Biochemist: Which surface of human brain fatty acid-binding protein does this nanobody cover? Here are the sequences, each numbered sequentially rather than by an antibody scheme.

Target: VEAFCATWKLTNSQNFDEYMKALGVGFATRQVGNVTKPTVIISQEGDKVVIRTLSTFKNTEISFQLGEEFDETTADDRNCKSVVSLDGDKLVHIQKWDGKETNFVREIKDGKMVMTLTFGDVVAVRHYEKA

Starting nanobody: EVQLVESGGRLVRTGGSLRLSCAASGRTFSISLYGWFRQAPGKEREVVAAIRVRDGSTWHADFVKGRFTISRDNAKNTVYLQMNSLKPEDTAVYYCAADRPPGSGDDGTEYWGQGTQVTVSS

Modelled complex:
Amino acid sequence: VEAFCATWKLTNSQNFDEYMKALGVGFATRQVGNVTKPTVIISQEGDKVVIRTLSTFKNTEISFQLGEEFDETTADDRNCKSVVSLDGDKLVHIQKWDGKETNFVREIKDGKMVMTLTFGDVVAVRHYEKA
Amino acid sequence: EVQLVESGGRLVRTGGSLRLSCAASGRTFSISLYGWFRQAPGKEREVVAAIRVRDGSTWHADFVKGRFTISRDNAKNTVYLQMNSLKPEDTAVYYCAADRPPGSGDDGTEYWGQGTQVTVSS
Repeated sequence: VEAFCATWKLTNSQNFDEYMKALGVGFATRQVGNVTKPTVIISQEGDKVVIRTLSTFKNTEISFQLGEEFDETTADDRNCKSVVSLDGDKLVHIQKWDGKETNFVREIKDGKMVMTLTFGDVVAVRHYEKA
Repeated sequence: EVQLVESGGRLVRTGGSLRLSCAASGRTFSISLYGWFRQAPGKEREVVAAIRVRDGSTWHADFVKGRFTISRDNAKNTVYLQMNSLKPEDTAVYYCAADRPPGSGDDGTEYWGQGTQVTVSS
């Protein structure tokens, strides 16, 4: 997980509007999301991983042990049962709510973090660079 | 069904101030977020500010940050946009919009007011 521990700033986003729409996020909220460039801070604190997402709209923080389920309230107000685990070089984050599932796969490519967000057939990709 | 009515738009001088109001009526119990948008002639409608109902968190676009403030009166179901230090570039029709929570059974209906004209003279 050390490779992911850094301060990351969003630099590019592809298909994120369609991802949010598929999740049921309303139009006005999506417009804010489309123009927001969050800073994501990933760190280890003891045996826990902490992911802080900082933006001009909302700051969130999750703290977890890899492989262990935890409760997560998302920025779009879903109450999820979530698991974050390592699958080889990938940091896989699964969110489940109301019988539905979405996942985020984070990878380090050429010193950059690429996050792939999947819900059903909808795939979004967000690119982050070290701050 | 949610009905949104904007008011307060008028002609104002550069550097002036103006407060817009958006009154919400109908089935407002299902609103998750209110937003202010604006559209100048020949331009696309753009988001100006937003406020989340659940926790009151606010967002403001960079081009209005420090000048405009969104707020909400929970008791009156009214959303405001306080506009200070107005510039000619702020001239536009301002629209109020509302979102319902995800999973509310609403299949993408957009809730908009009819708009209120703000004109900033030099």

Structural biologist: It covers a largely hydrophobic helical patch and neighbouring loops bearing both charges. All structures and binding outcomes here are predictions, with no measurements behind them.

Biochemist: In the binder's CDR2, S57 and T58 only graze target F57, and T58 also target T56. What's the likely effect of S57W/T58V?

Structural biologist: A large predicted loss. Tryptophan lies against target F57 and K58, while binder L33 and R52 lose their packing there. It may crowd its neighbours, though valine could contribute.

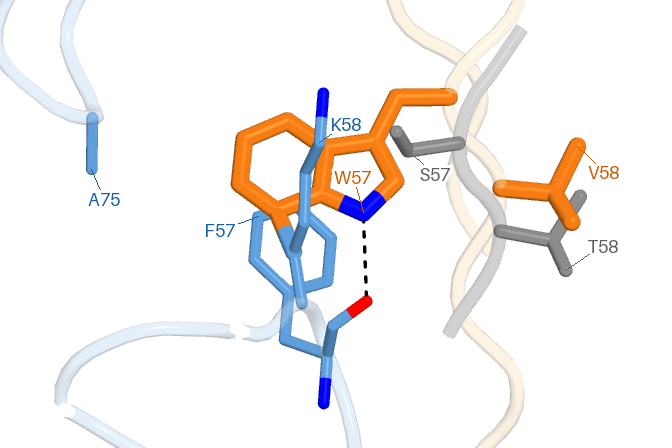
S57W/T58V beside target F57 and K58, with old side chains gray, new ones orange and target residues blue. In every panel, a dashed line is a polar contact in that particular model; the text goes by what most predictions agree on, which may be fewer bonds.

Biochemist: D106 in CDR3 has no lasting target contact. Does binding rise after D106A?

Structural biologist: No, predicted binding stays flat. Alanine makes no contact either, so this acid seems dispensable.

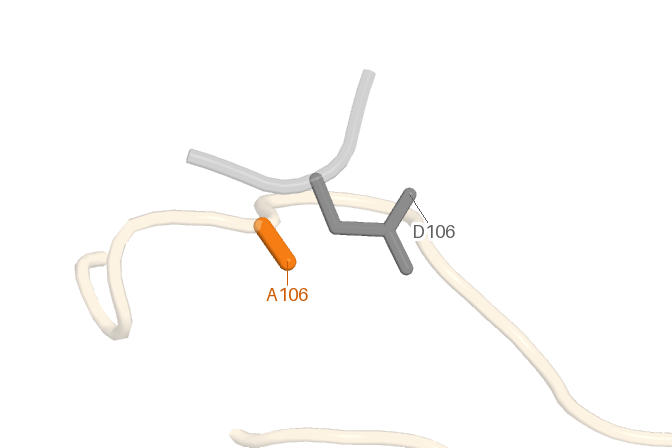
D106A, with no target residue close enough to draw.

Biochemist: CDR3's D99 hydrogen-bonds to target T29 and the backbone of F27, A28 and T29. Would D99S outcompete the working design?

Structural biologist: No, it is expected to lose badly. Serine retains only the bond to the threonine side chain. Aspartate probably caps the target helix, where exposed backbone NH groups favor a negative charge.

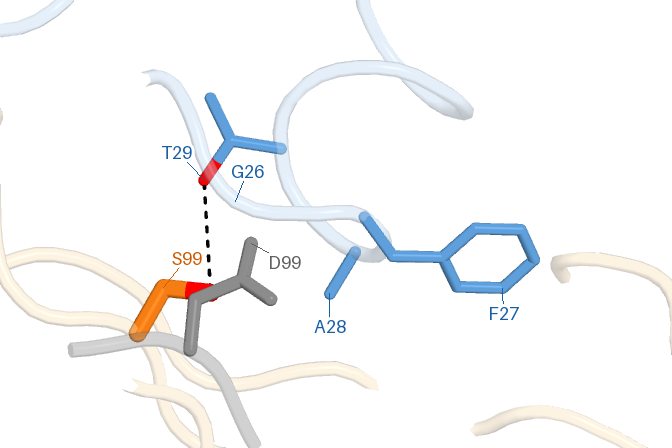
D99S beside target G26, F27, A28 and T29.

Biochemist: In CDR2, R52 touches target F57, K58 and A75 and pairs with D77, while binder D55 pairs with target K58. Is R52K/D55Q worse at binding?

Structural biologist: No, it is predicted to be slightly better and becomes the working design. Lysine keeps the contacts with target F57 and A75, and glutamine hydrogen-bonds to target D77. Less repulsion near target K58 may help, but neither mutation is isolated.

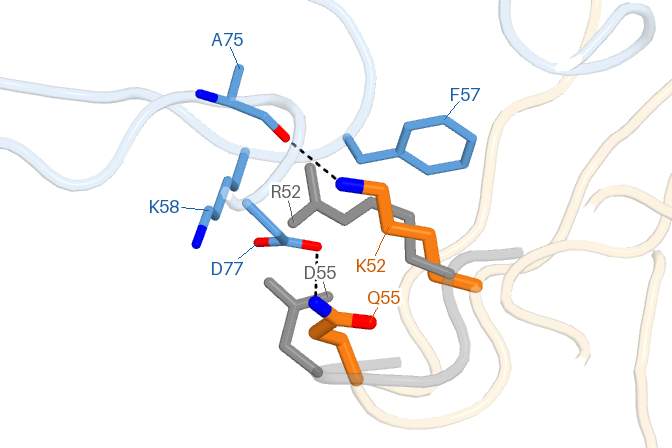
R52K/D55Q beside target F57, K58, A75 and D77.

Biochemist: P101 in CDR3 makes no stable contact. Is P101A a help, a hindrance or neither?

Structural biologist: Neither, in the prediction, so we keep proline. Alanine also stays clear of the target, and contacts shift elsewhere without apparent benefit.

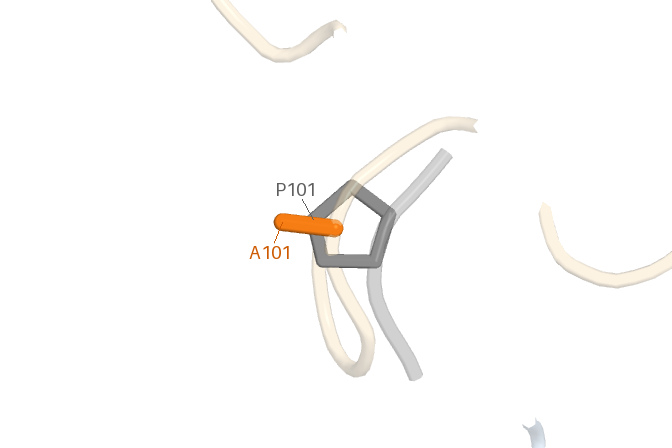
P101A, with no target residue in drawing range.

Biochemist: Binder Q55 bonds to target D77, while CDR3's P101 and G108 lack steady contacts. Might Q55D/P101A/G108K bind more poorly?

Structural biologist: No, it is expected to bind slightly better, and all three carry forward. Binder D55 and R54 regain salt bridges to target K58 and D77 respectively, which may explain it. Alanine only brushes the target, and lysine stays clear.

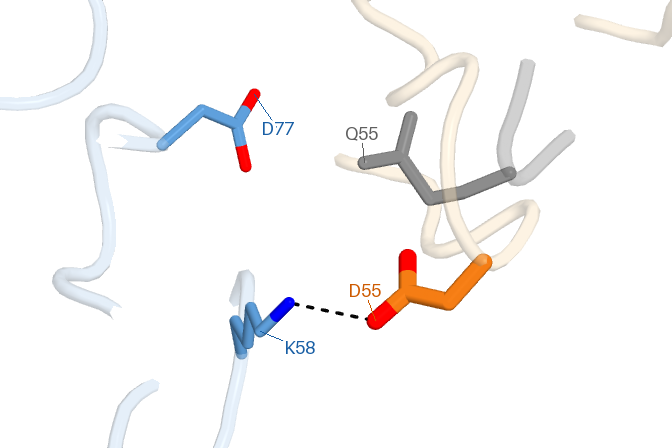
Q55D beside target K58 and D77.

Biochemist: Binder K52 contacts target F57, A75 and D77. In CDR3, A101 grazes target D76 and D77, and T109 meets target G24. What should K52R/A101P/T109F do?

Structural biologist: Sharply reduce predicted binding. Proline and phenylalanine add packing, but arginine approaches target K58, which loses its salt bridge to binder D55. Repulsion is one possible cause.

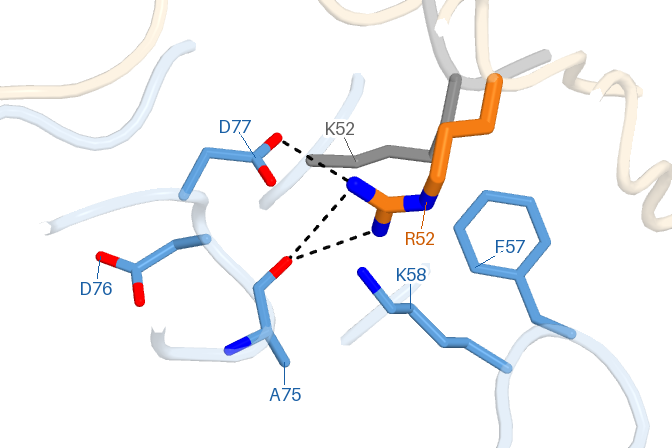
K52R beside target F57, K58 and D77.

Biochemist: CDR2's R54 pairs with target D77 but lies near target K58, and CDR3's R100 skims target G24. Does R54D/R100Y raise binding?

Structural biologist: No, computed binding falls steeply. Aspartate pairs with target K58 but sits near D77, trading one like-charge neighbour for another. Tyrosine finds no steady contact. Either mutation could be responsible.

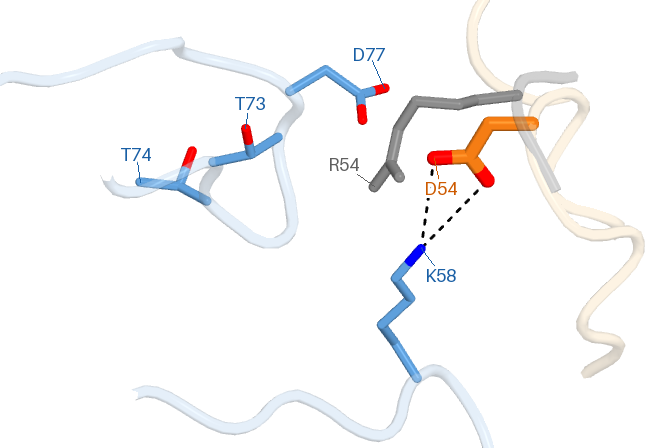
R54D beside target K58 and D77.

Biochemist: Would R54M, removing that same charge near target K58 and D77, outcompete the working design?

Structural biologist: Plausibly not; they are modelled as evenly matched, and arginine stays. Methionine hardly reaches target D77, so lost attraction and relieved repulsion may cancel.

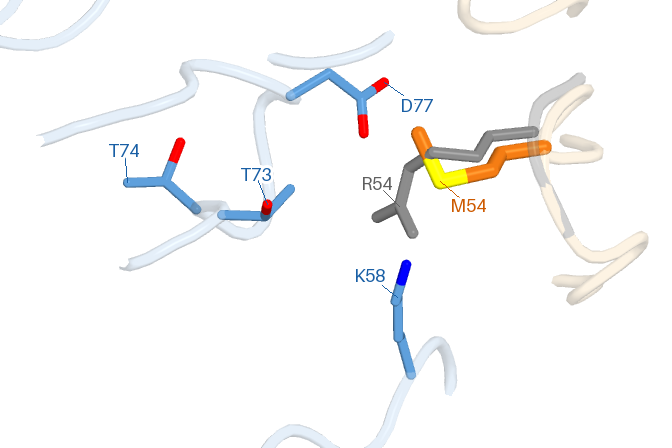
R54M beside target K58, T73, T74 and D77.

Biochemist: Binder R100 only skims target G24. Is R100F worse at binding?

Structural biologist: Yes, it is predicted to be worse. Phenylalanine makes the same marginal contact, which leaves the loss unexplained locally.

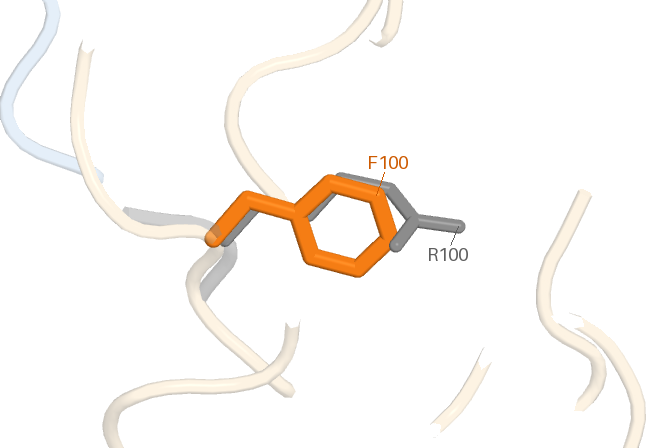
R100F, with no target residue near enough to show.

Biochemist: CDR1's S32 rests against target D77, and CDR3's G103 grazes target D98. What's your verdict on S32G/G103N?

Structural biologist: Neither help nor hindrance is expected, so the working design stands. Asparagine hydrogen-bonds to target D98 while glycine gives up serine's contact, perhaps an even trade.

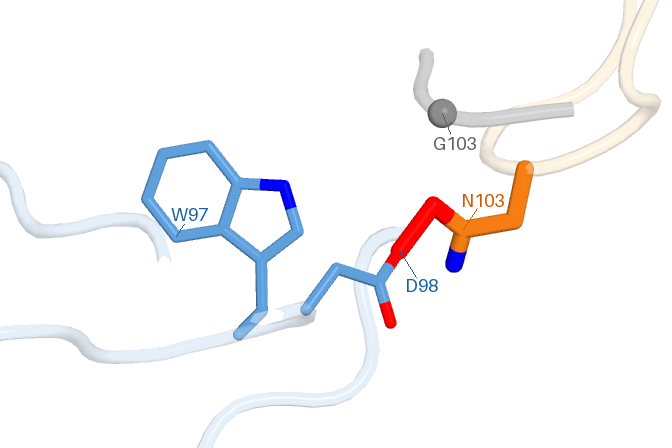
G103N beside target W97 and D98.

Biochemist: CDR1's F29 has no lasting contact, binder K52 meets target F57, A75 and D77, and binder T109 meets target G24. Might F29S/K52S/T109P bind more poorly?

Structural biologist: No, slightly better binding is predicted, and we adopt all three. Binder S52 still touches target F57 and hydrogen-bonds to K58, while proline meets target F27. A small neutral residue may suit that lysine's surroundings, though the credit can't be divided.

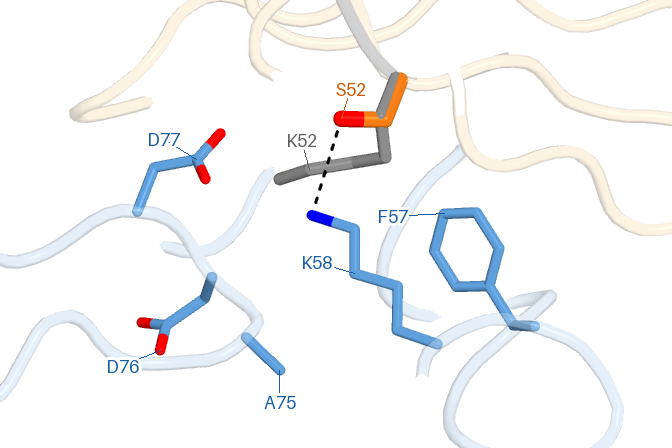
K52S beside target F57, K58 and D77.

Biochemist: Binder R100 now has no steady target contact. What's the likely effect of R100P?

Structural biologist: A predicted gain, and it joins the working design. Proline makes no contact itself, but binder S32 now meets target D77, and binder E110 bonds to target F27's backbone as binder D99 lets go of it. Proline may restrain CDR3 in a favorable shape.

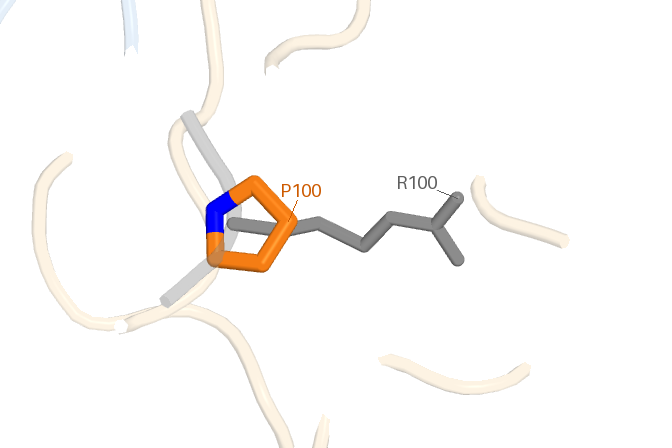
R100P, with no target residue close enough to appear.

Biochemist: Binder S52 and S57 both contact target F57 and K58, and binder A101 touches target D77. Does binding rise after S52D/S57W/A101H?

Structural biologist: No, it drops heavily in the prediction. Aspartate pairs with target K58 and tryptophan adds backbone hydrogen bonds, but histidine loses alanine's contact and binder L33 leaves target T29. Bulk at binder position 57 is again a suspect.

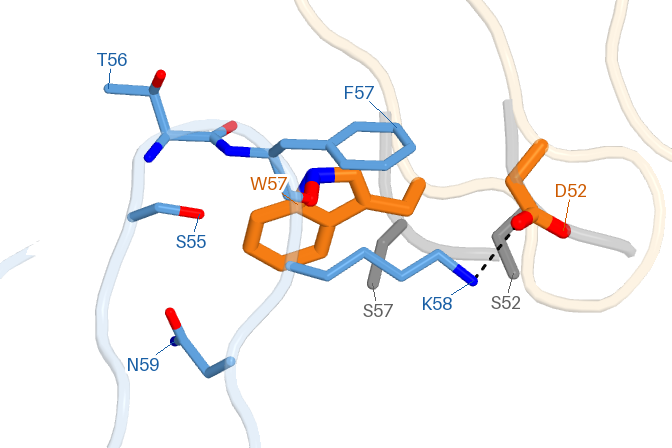
S52D/S57W beside target T56, F57 and K58.

Biochemist: CDR1's L33 sits against target A28, T29 and F57, binder S57 against target F57 and K58, and CDR3's E110 against target F27. Would L33I/S57F/E110M outcompete the working design?

Structural biologist: No, it is expected to lose by far. Isoleucine keeps only target F57, methionine packs but loses glutamate's backbone hydrogen bond, and phenylalanine touches the same residues serine did. A poorer fit against the helix may contribute.

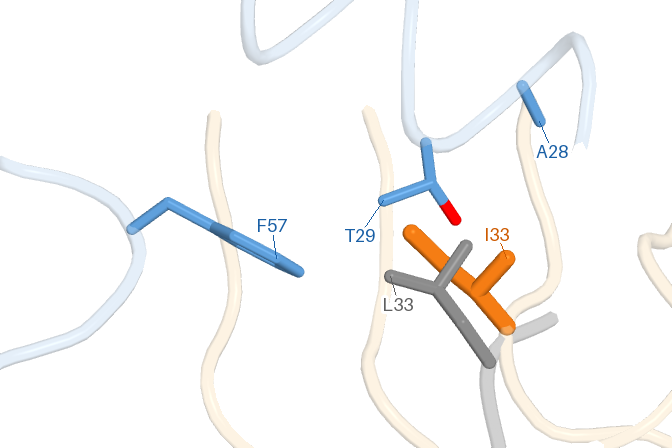
L33I beside target A28, T29 and F57.

Biochemist: Binder S29 is off the interface, P109 grazes target G26, and binder E110 bonds to target F27. Is S29F/P109Y/E110D worse?

Structural biologist: Yes, computed binding is worse. Tyrosine reaches target G24, and phenylalanine stays clear. Aspartate still touches target F27 but loses the hydrogen bond, possibly because it is shorter.

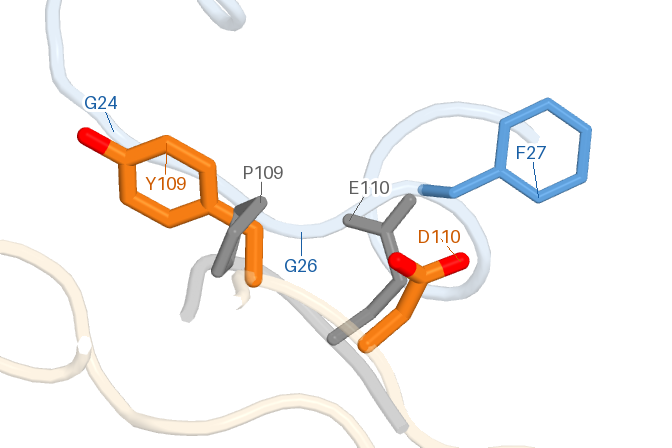
P109Y/E110D beside target G24, G26 and F27.

Biochemist: Binder L33 and D99 both contact target A28 and T29, while CDR2's W59 covers target V32, V35, T56 and F57. Does L33T/W59I/D99I help, hinder or do neither?

Structural biologist: It is a major predicted hindrance, and the nanobody shifts on the target. The smaller residues at 33 and 59 cover less, and isoleucine at 99 cannot cap the helix. Several anchors probably fail together.

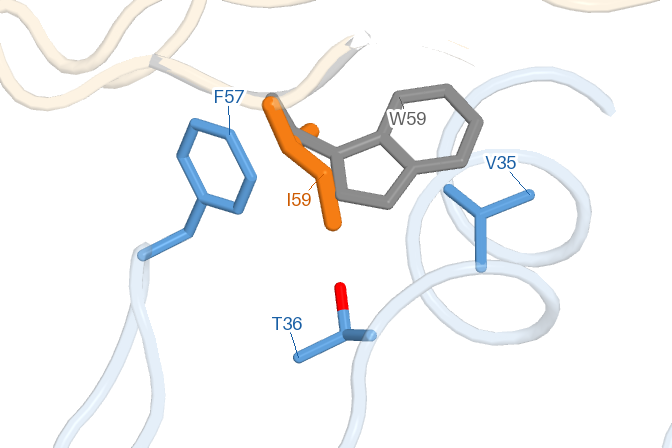
W59I beside target V35, T36 and F57, with the old binder laid onto the new pose.

Biochemist: Binder W59 covers that same patch, CDR2's A50 brushes target V32, and binder S32 meets target D77. Might S32L/A50G/W59V bind more poorly?

Structural biologist: Yes, much poorer binding is expected. Valine retains target V32 and F57 but misses V35 and T56, while leucine and glycine make only glancing contacts. Losing the broad tryptophan ring is a plausible cause, though not isolated.

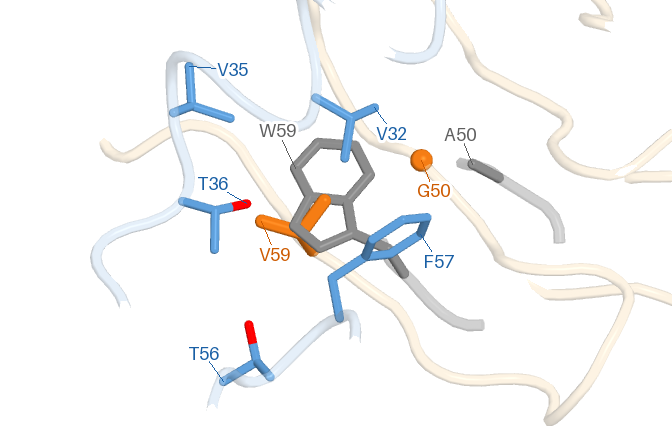
A50G/W59V beside target V32, V35, T56 and F57.

Biochemist: In CDR3, A101 touches target D77, P109 grazes target G26, and binder D106 lacks a steady contact. What should A101P/D106P/P109N do?

Structural biologist: Cause a slight predicted loss. Binder P101 keeps alanine's contact, P106 stays clear, and asparagine meets target G24. These contacts don't explain the decline.

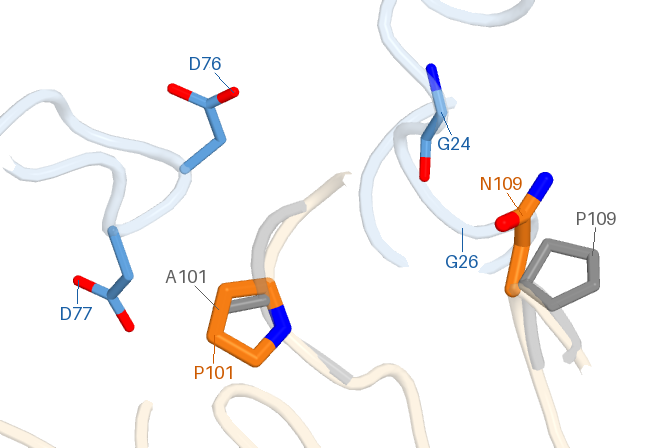
A101P/P109N beside target G24, G26, D76 and D77.

Biochemist: Which design comes out best overall?

Structural biologist: The working design from the R100P round, predicted to bind far better than the start. It carries F29S/R52S/R100P/P101A/G108K/T109P.

Final nanobody: EVQLVESGGRLVRTGGSLRLSCAASGRTSSISLYGWFRQAPGKEREVVAAISVRDGSTWHADFVKGRFTISRDNAKNTVYLQMNSLKPEDTAVYYCAADPAPGSGDDKPEYWGQGTQVTVSS

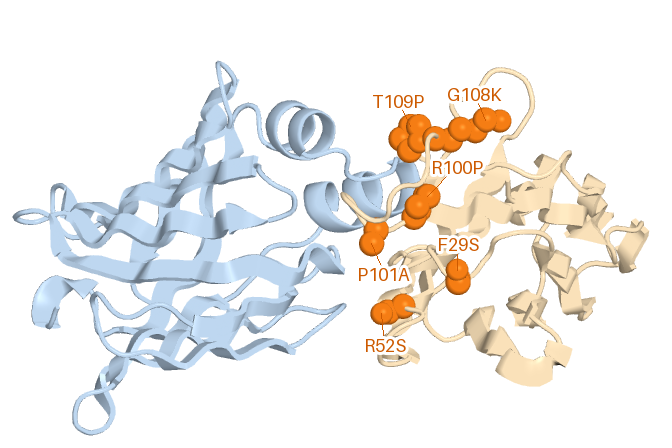
The final complex, with the target pale blue, the binder pale orange and side chains that differ from the start as orange spheres.

Biochemist: So what does this target want from a binder?

Structural biologist: The predictions favor hydrophobic cover for its helical patch and F57, supplied by the binder's L33, broad W59 and framework residues F37, V47 and W112, although no round varies that framework. They also favor acids that reach the helix backbone: binder D99 most clearly, and probably E110.

Near target K58 and D77, they favor a small polar residue at binder position 52 alongside D55, while the charge at 54 looks optional. In CDR3, proline at 100 is favored without touching the target.

They argue against aromatics at binder position 100, shrinking W59, and bulky rings at 57, though those last two are seen only with other mutations. Added contacts seem a poor bargain when existing ones are lost.